# Reshaping a nanobody against a Nonomuraea anti-sigma factor antagonist

The target was an anti-sigma factor antagonist from Nonomuraea: MIVVTLSAHMTQRRNGLVLVLKGELDFSTTPRLLEAVSDALTGGTANLLIDAGGLTFCDSHGLEGLLEAQKRINRAGGSMELAHVHGRVRRVLDLSGLGRAFTIV

The starting binder was a nanobody: QVQLQESGGGTVQPGGSLKLSCSAAPEISSRIQVMGWFRQAPGQEREFVAGILWRSGYTYYADSVKGRFTISRDNAMNAVYLQMNSVKAEDTAVYYCAAVASVRRGDPREQFDYWGQGTQVTVSS

Predicted complex (target, then binder):
């Protein structure tokens, strides 16, 4: 049995649509992220907050997935924000210098 | 133990060019996810210069160097380069190579960030 290590749950909050991530973002789970983003965009949402509070791991494939998600949202005329980036994921973004490519709230 | 080794630093005139190199030791080369360059001038905090996502080759730059510096990689040599063109006095700093590597799950002690010792770049007449 293959266990999926990323949960991507869409929820509506006061400030708009939020995608809550839990687990690990890597090459095997990035499709789940991008599917959720595409579903939100198809539903007419242009702006998306990604709640990264539950992310425990993100490698370079995960970073590429976040960049692609942002690209798709921007093409739709919206913006992407990352919230609650912490721990090892925050350190990866800081050490890579790639955190500056995202709007981190 | 040295895991990243910079070379190519030196003195260069304003408007000139210099190429920095950084090679990764075999112990970490298979785990590299991101490589890049940071710099630190006297009395300043270390600042990001340029980075590259290892697998895709996606590059990104600090605004202060965009258009003047180019980061590139050599997959065969496990090396990253910083081509510095049109250098300015403000580029004088110690340049550090940095890498973010994958970590094994469940090993809290495994280091995932690596730094070189630094190479001095001095822009002077």
């Amino acid at each position: 049995m293959i266990v999926v290590t990323l949960s991507a749950h869409m929820t509506q909050r006061r400030n708009g649509l939020v995608l809550v991530l839990k687990g690990e973002l890597d090459f095997s789970t990035t499709p789940r992220l991008l599917e959720a983003v595409s579903d939100a965009l198809t539903g007419g949402t242009a702006n998306l907050l990604i709640d990264a509070g539950g992310l425990t791991f993100c490698d370079s494939h995960g970073l590429e997935g976040l960049l692609e998600a942002q690209k798709r949202i921007n093409r739709a005329g919206g913006s992407m924000e990352l919230a609650h980036v912490h721990g090892r994921v925050r350190r990866v973004l800081d050490l890579s210098g790639l955190g500056r490519a995202f709007t981190i709230v | 133990q040295v895991q990243l080794q910079e070379s190519g630093g030196g003195t260069v005139q304003p408007g000139g060019s210099l190429k920095l190199s950084c090679s990764a030791a075999p112990e970490i080369s298979s785990r590299i996810q991101v490589m890049g360059w940071f710099r630190q001038a006297p009395g300043q905090e270390r600042e990001f210069v340029a980075g590259i996502l290892w697998r895709s080759g996606y590059t990104y730059y600090a605004d202060s160097v965009k258009g003047r510096f180019t980061i590139s990689r050599d997959n065969a040599m496990n090396a990253v380069y910083l081509q510095m063109n049109s250098v300015k006095a403000e580029d004088t700093a110690v340049y550090y190579c940095a890498a973010v590597a994958s970590v094994r799950r469940g090993d809290p002690r495994e280091q995932f960030d690596y730094w070189g010792q630094g190479t001095q770049v001095t822009v002077s007449s």

The site spanned two helical stretches of the target, Ser60 to Leu67 and Arg88 to Ser96, and loops bearing Glu24, Asp26, Phe57 and Leu98. Numbering is sequential along each chain, with no antibody scheme. All structures and binding effects here were predicted, not measured. Each design was built on and compared with the best so far, called the baseline.

1. With Y60F+F112Y+D113K, predicted affinity fell. Without its hydroxyl, the binder's Phe60 in CDR2 could not hydrogen-bond to the backbone of target Ser96. In CDR3, Tyr112 lost its packing, and Lys113 gave up the salt bridge to target Arg91. Any of these losses could have mattered.

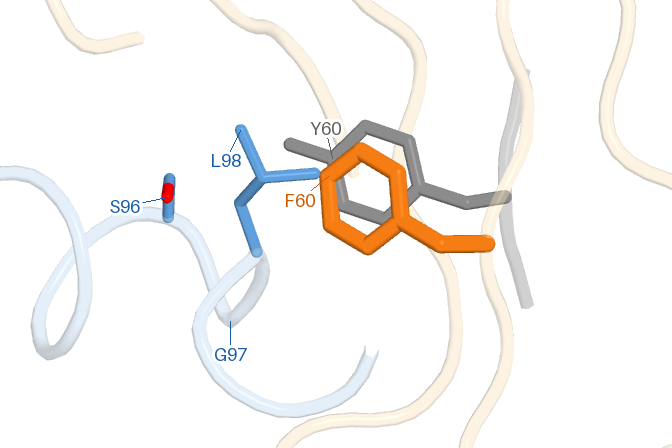
Y60F is shown beside target Ser96, Gly97 and Leu98, with the old side chain gray, the new one orange and target residues blue. Throughout, dashed lines are the polar contacts of just the one model drawn; the text counts only contacts that most of the models share.

2. R55S+P108E+Q111V improved the modelled interface and became the baseline. In CDR2, Ser55 hydrogen-bonded to target Ser60 and Glu64 instead of His61. In CDR3, Val111 settled against target Arg88, Arg91 and Val92, where glutamine had made no steady contact, while Glu108 only grazed Arg88. The binder's Arg109 also took over from Arg105 in pairing with target Glu24, suggesting that the loop had rearranged.

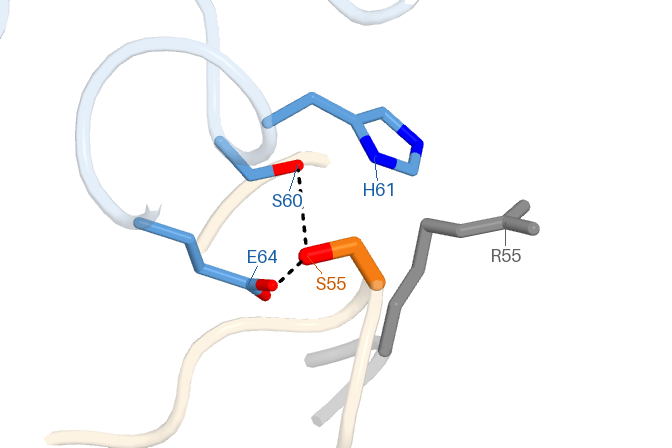
R55S is shown with target Ser60, His61 and Glu64.

3. S56R+R109Y+D113E left predicted affinity about the same. The binder's Arg56 formed a salt bridge with target Glu64, while Tyr109 traded salt bridges to target Glu24 and Asp26 for a hydrogen bond to the Cys58 backbone. The binder's Glu113 stayed against target Leu95. Gains and losses may have cancelled.

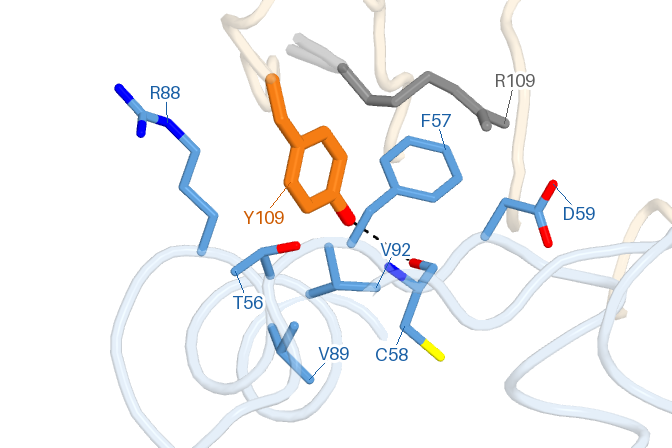
R109Y is shown near target Phe57, Cys58 and Arg88.

4. S55P+E108G+V111M was predicted to be harmless, but no advance. The binder's Pro55 replaced hydrogen bonds with packing, and Gly108 gave up only a marginal contact. Its Met111 lay against target Phe57, Asp59 and Val92 and kept the backbone hydrogen bond to Arg91, suggesting room for different hydrophobic side chains.

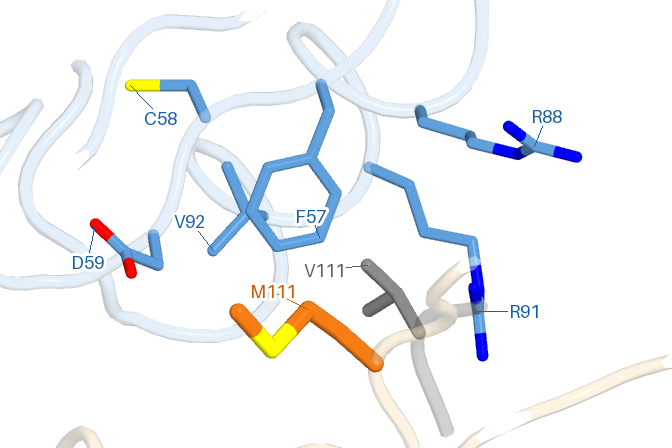
V111M is shown among target Phe57, Asp59, Arg91 and Val92.

5. Predicted affinity rose with V100L+V111I, and both substitutions were carried forward. The binder's Val100 had touched only target Leu95, whereas leucine also reached Val92 and Ser96. Its Ile111 rested on target Phe57 and Val92. Slightly larger aliphatic side chains probably filled this largely nonpolar surface better.

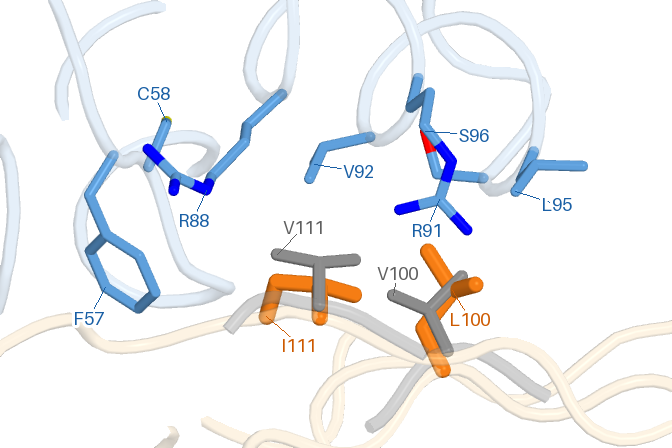
V100L and V111I are shown with target Phe57, Val92, Leu95 and Ser96.

6. The modelled interface deteriorated with S55A+R109Y+F112I. The binder's Ala55 could not hydrogen-bond to target Glu64, Tyr109 lost the salt bridges to target Glu24 and Asp26, and Ile112 made no steady contact. Salt bridges to target Arg88 vanished too. Unlike in design 3, no new charge pair accompanied R109Y, which may explain the difference.

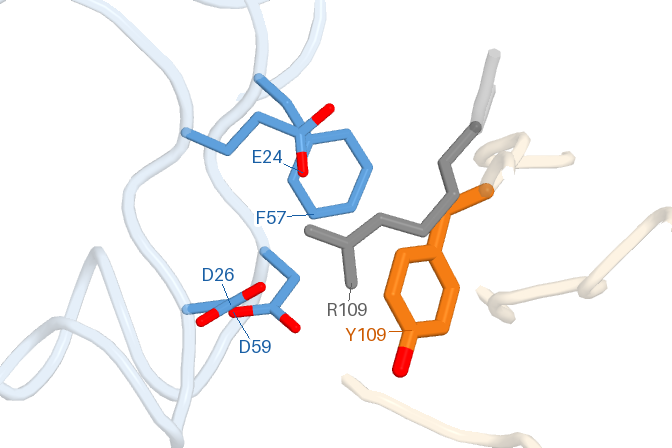
R109Y is shown beside target Glu24, Asp26 and Phe57.

7. L53Y+S55F+L100F was predicted to be very harmful. The binder could not be placed reliably, so there were no new contacts to interpret. Its leucines had fitted against the target's helices, and crowding by the larger aromatic rings is one possible cause.

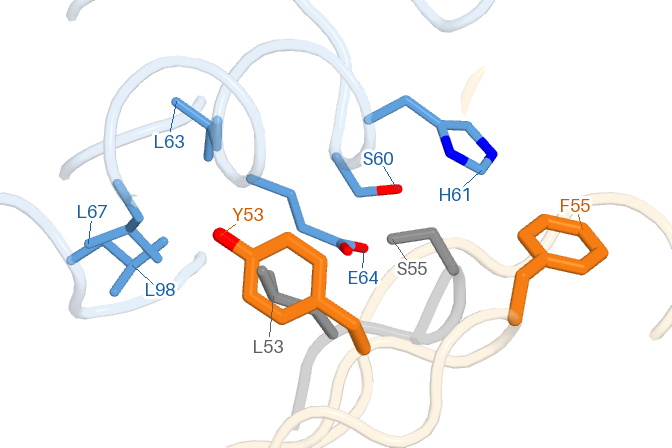
L53Y and S55F are shown with target Ser60, His61, Leu63 and Glu64.

8. Predicted affinity fell sharply with Q33S+S55D+L100T. In CDR1, Ser33 preserved hydrogen bonding to target Ser60. The binder's Asp55, however, lost the bond to target Glu64 and brought a like charge near it, while the shorter, polar Thr100 only brushed target Val92 and Leu95. Repulsion and poorer packing may both have contributed.

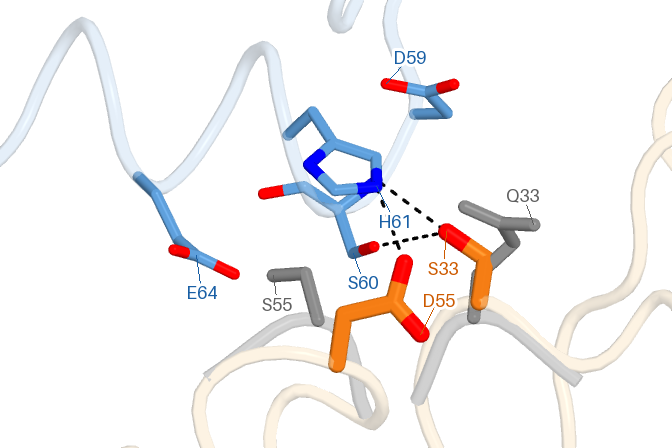
S55D and Q33S are shown with target Asp59, Ser60, His61 and Glu64.

9. With L53F+S55R+E110D, the modelled interface deteriorated badly. The binder's Phe53 spread along the target helix from Ser60 to Leu67, but Arg55 lost the hydrogen bond to target Glu64, and the shorter Asp110 no longer paired with target Arg88. The whole binder shifted, making blame hard to assign.

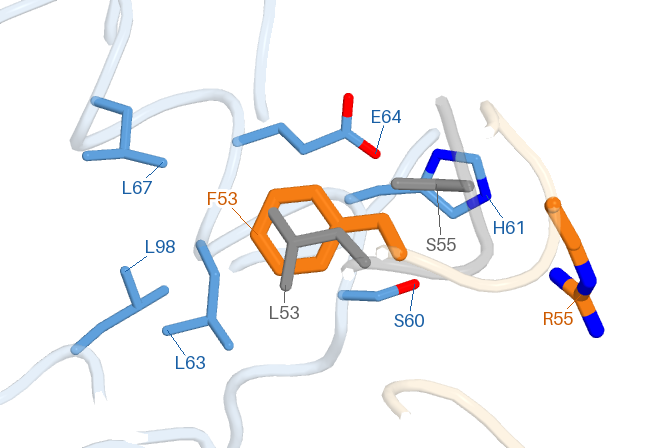
L53F and S55R are shown near target His61, Leu63, Glu64 and Leu67.

10. Y60Q+E110D+I111D lowered predicted affinity. The binder's Gln60 lost tyrosine's hold on target Ser96 and Leu98, and Asp110 again lacked the salt bridge to target Arg88. Its Asp111 paired with target Arg91 but left Phe57 and Val92. The new charge pair apparently could not repay these losses.

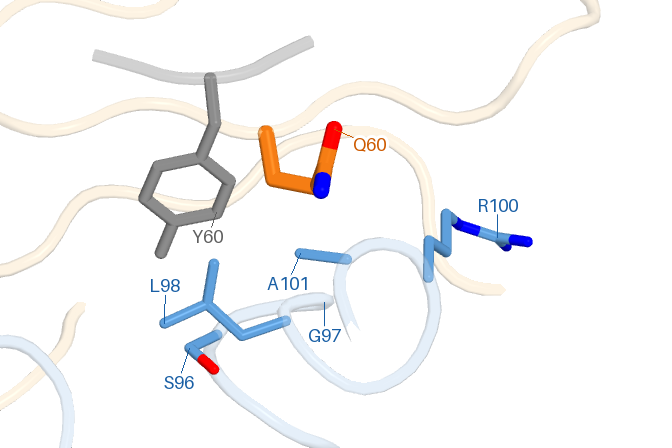
Y60Q is shown with target Ser96, Gly97, Leu98 and Arg100.

11. L53F+Y58R+S102L was predicted to be helpful and became the baseline. The binder's Phe53 kept leucine's contacts and added target Ser60 and Leu67, Arg58 stayed against that same Leu67, and Leu102 gained a hydrophobic contact with target Phe57. Broader packing probably outweighed the hydrogen bond lost from binder Ser55. L53F had also appeared in design 9, so the accompanying substitutions evidently mattered.

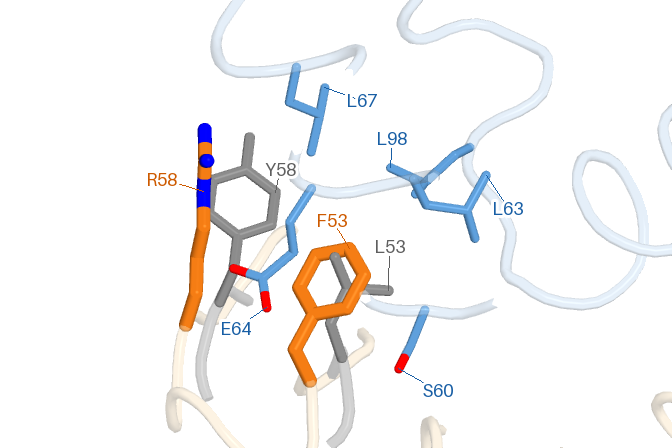
L53F and Y58R are shown with target Ser60, Leu63, Glu64, Leu67 and Leu98.

12. R109V+F112E was predicted to be harmful. The binder's Val109 still touched target Phe57 but had no charge to pair with Glu24 and Asp26, and its backbone bond to Arg88 was gone. Binder Glu112 made no steady contact, though the phenylalanine it replaced had only skimmed target Arg91.

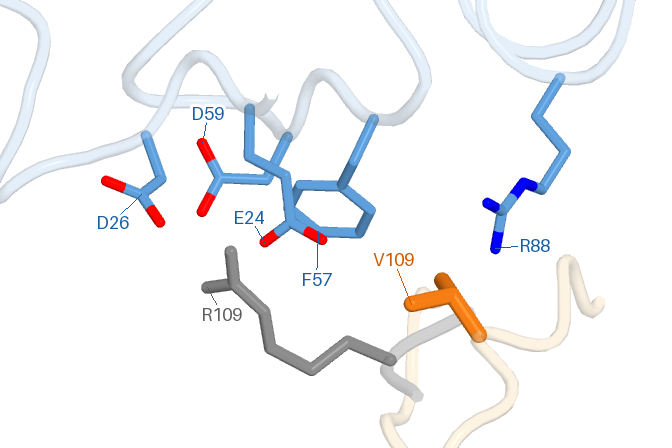
R109V is shown beside target Glu24, Asp26, Phe57 and Arg88.

13. S56T+L100Y+L102R brought a steep fall in predicted affinity. The binder's Thr56 kept the hydrogen bond to target Glu64, and Tyr100 still lay on target Leu95 and Ser96, but Arg102 scarcely met target Phe57. These contacts do not explain so large a fall, although tyrosine may have been too bulky.

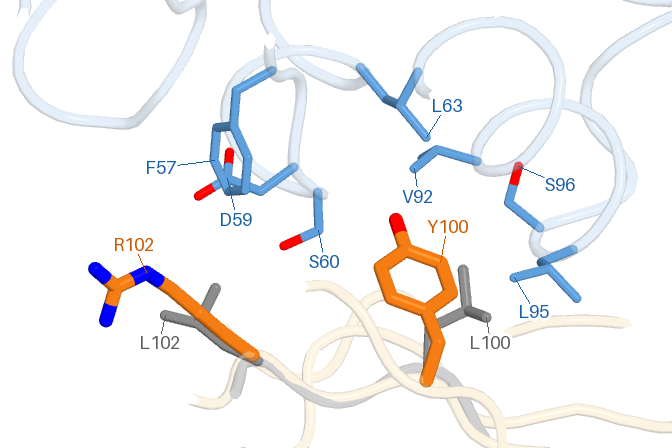
L100Y and L102R are shown with target Phe57, Val92, Leu95 and Ser96.

14. Predicted affinity held steady with I32L+S55V+D113A, and the baseline stayed. Binder positions 32 and 55 had little or no target contact before or after. Its Ala113 remained against target Leu95 without the salt bridge to Arg91, suggesting that this charge pair was dispensable.

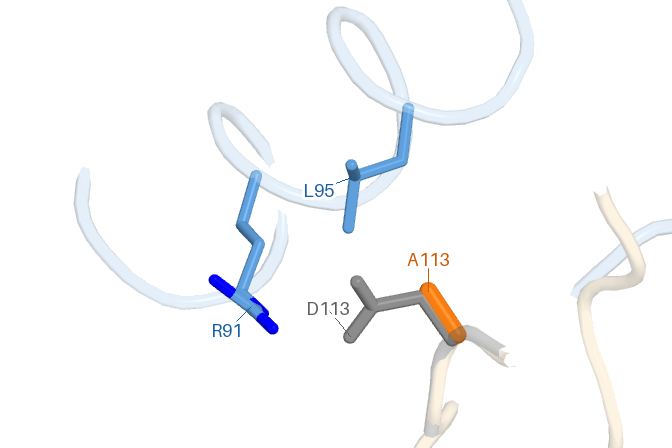
D113A is shown next to target Arg91 and Leu95.

15. The modelled interface deteriorated severely with R58K+Y60E+L100G. The binder's Lys58 still reached target Leu67, but Glu60 lost the hydrogen bond to target Ser96, and Gly100 had no side chain to cover target Leu95. Perhaps for want of these anchors, the binder shifted, and its Gln33 lost its hydrogen bonds to target Ser60.

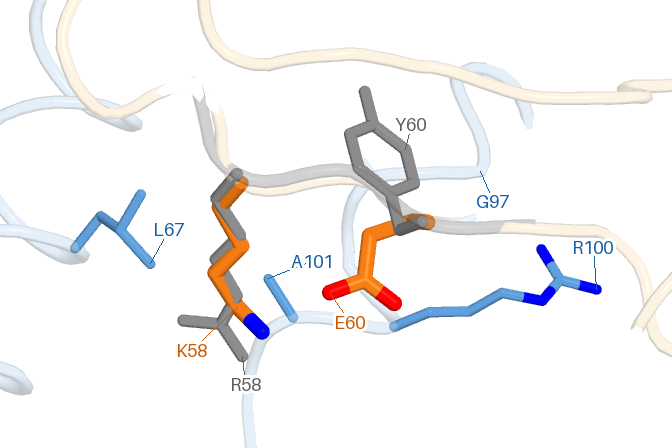
Y60E and R58K are shown near target Leu67, Arg100 and Ala101, with the old binder overlaid on the new pose.

16. F53D+L100Q was predicted to be highly damaging, and no dependable binding arrangement emerged. The binder's Phe53 had covered target Leu63, Leu67 and Leu98, and its Leu100 had covered target Leu95. Charged or polar replacements were probably poor partners for those leucines.

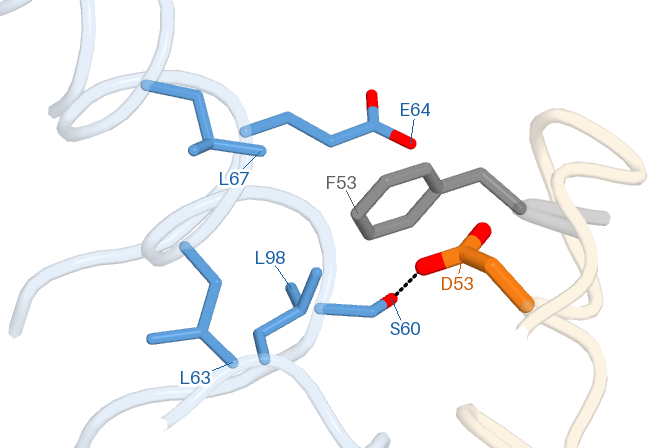
F53D is shown with target Leu63, Glu64, Leu67 and Leu98.

17. With S56D+R58I+I111G, predicted affinity fell a long way. The binder's Asp56 switched from target Glu64 to Ser60, possibly through charge repulsion, while Ile58 lost target Leu67 and Gly111 lost target Phe57 and Val92. The pose moved, and binder Leu100 came away from target Leu95 and Ser96.

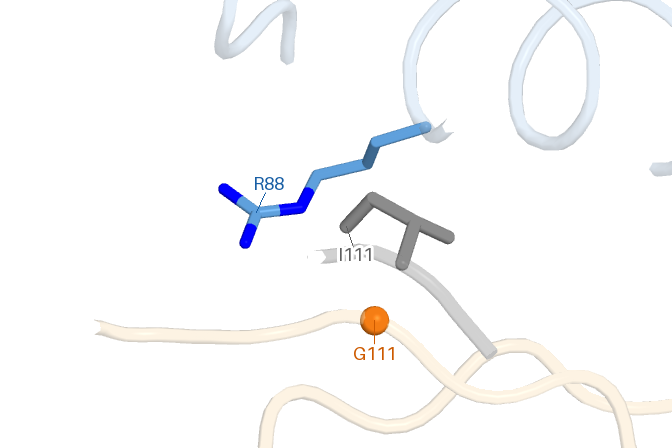
I111G is shown near target Arg88, with the old binder overlaid on the new pose.

Design 11 was the best overall, with a confidently modelled interface and predicted affinity far above the start. It carried L53F+R55S+Y58R+V100L+S102L+P108E+Q111I: QVQLQESGGGTVQPGGSLKLSCSAAPEISSRIQVMGWFRQAPGQEREFVAGIFWSSGRTYYADSVKGRFTISRDNAMNAVYLQMNSVKAEDTAVYYCAALALVRRGDEREIFDYWGQGTQVTVSS

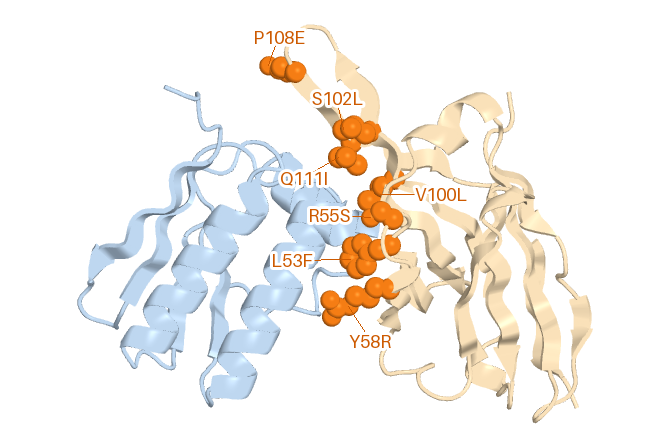
The final complex is shown with the target pale blue, the binder pale orange and side chains that differ from the start as orange spheres.

For this target, the predictions favored well-fitted hydrophobic side chains on the binder: phenylalanine at 53 against target Leu63, Leu67 and Leu98, leucine at 100 against target Leu95, and leucine at 102 and isoleucine at 111 around target Phe57. They also favored keeping hydrogen bonds from binder Gln33, Ser56 and Tyr60 to target Ser60, Glu64 and Ser96 respectively, and binder Arg109 beside target Glu24 and Asp26. Binder positions 55 and 113 were more forgiving, accepting serine, proline or valine at the former and an acid or alanine at the latter.

The predictions argued against aromatic, polar or glycine residues at binder position 100, aspartate at 53 or 111, glycine at 111, and replacing Tyr60 or Phe112. Because substitutions always came in groups, these preferences are inferences from recurring patterns.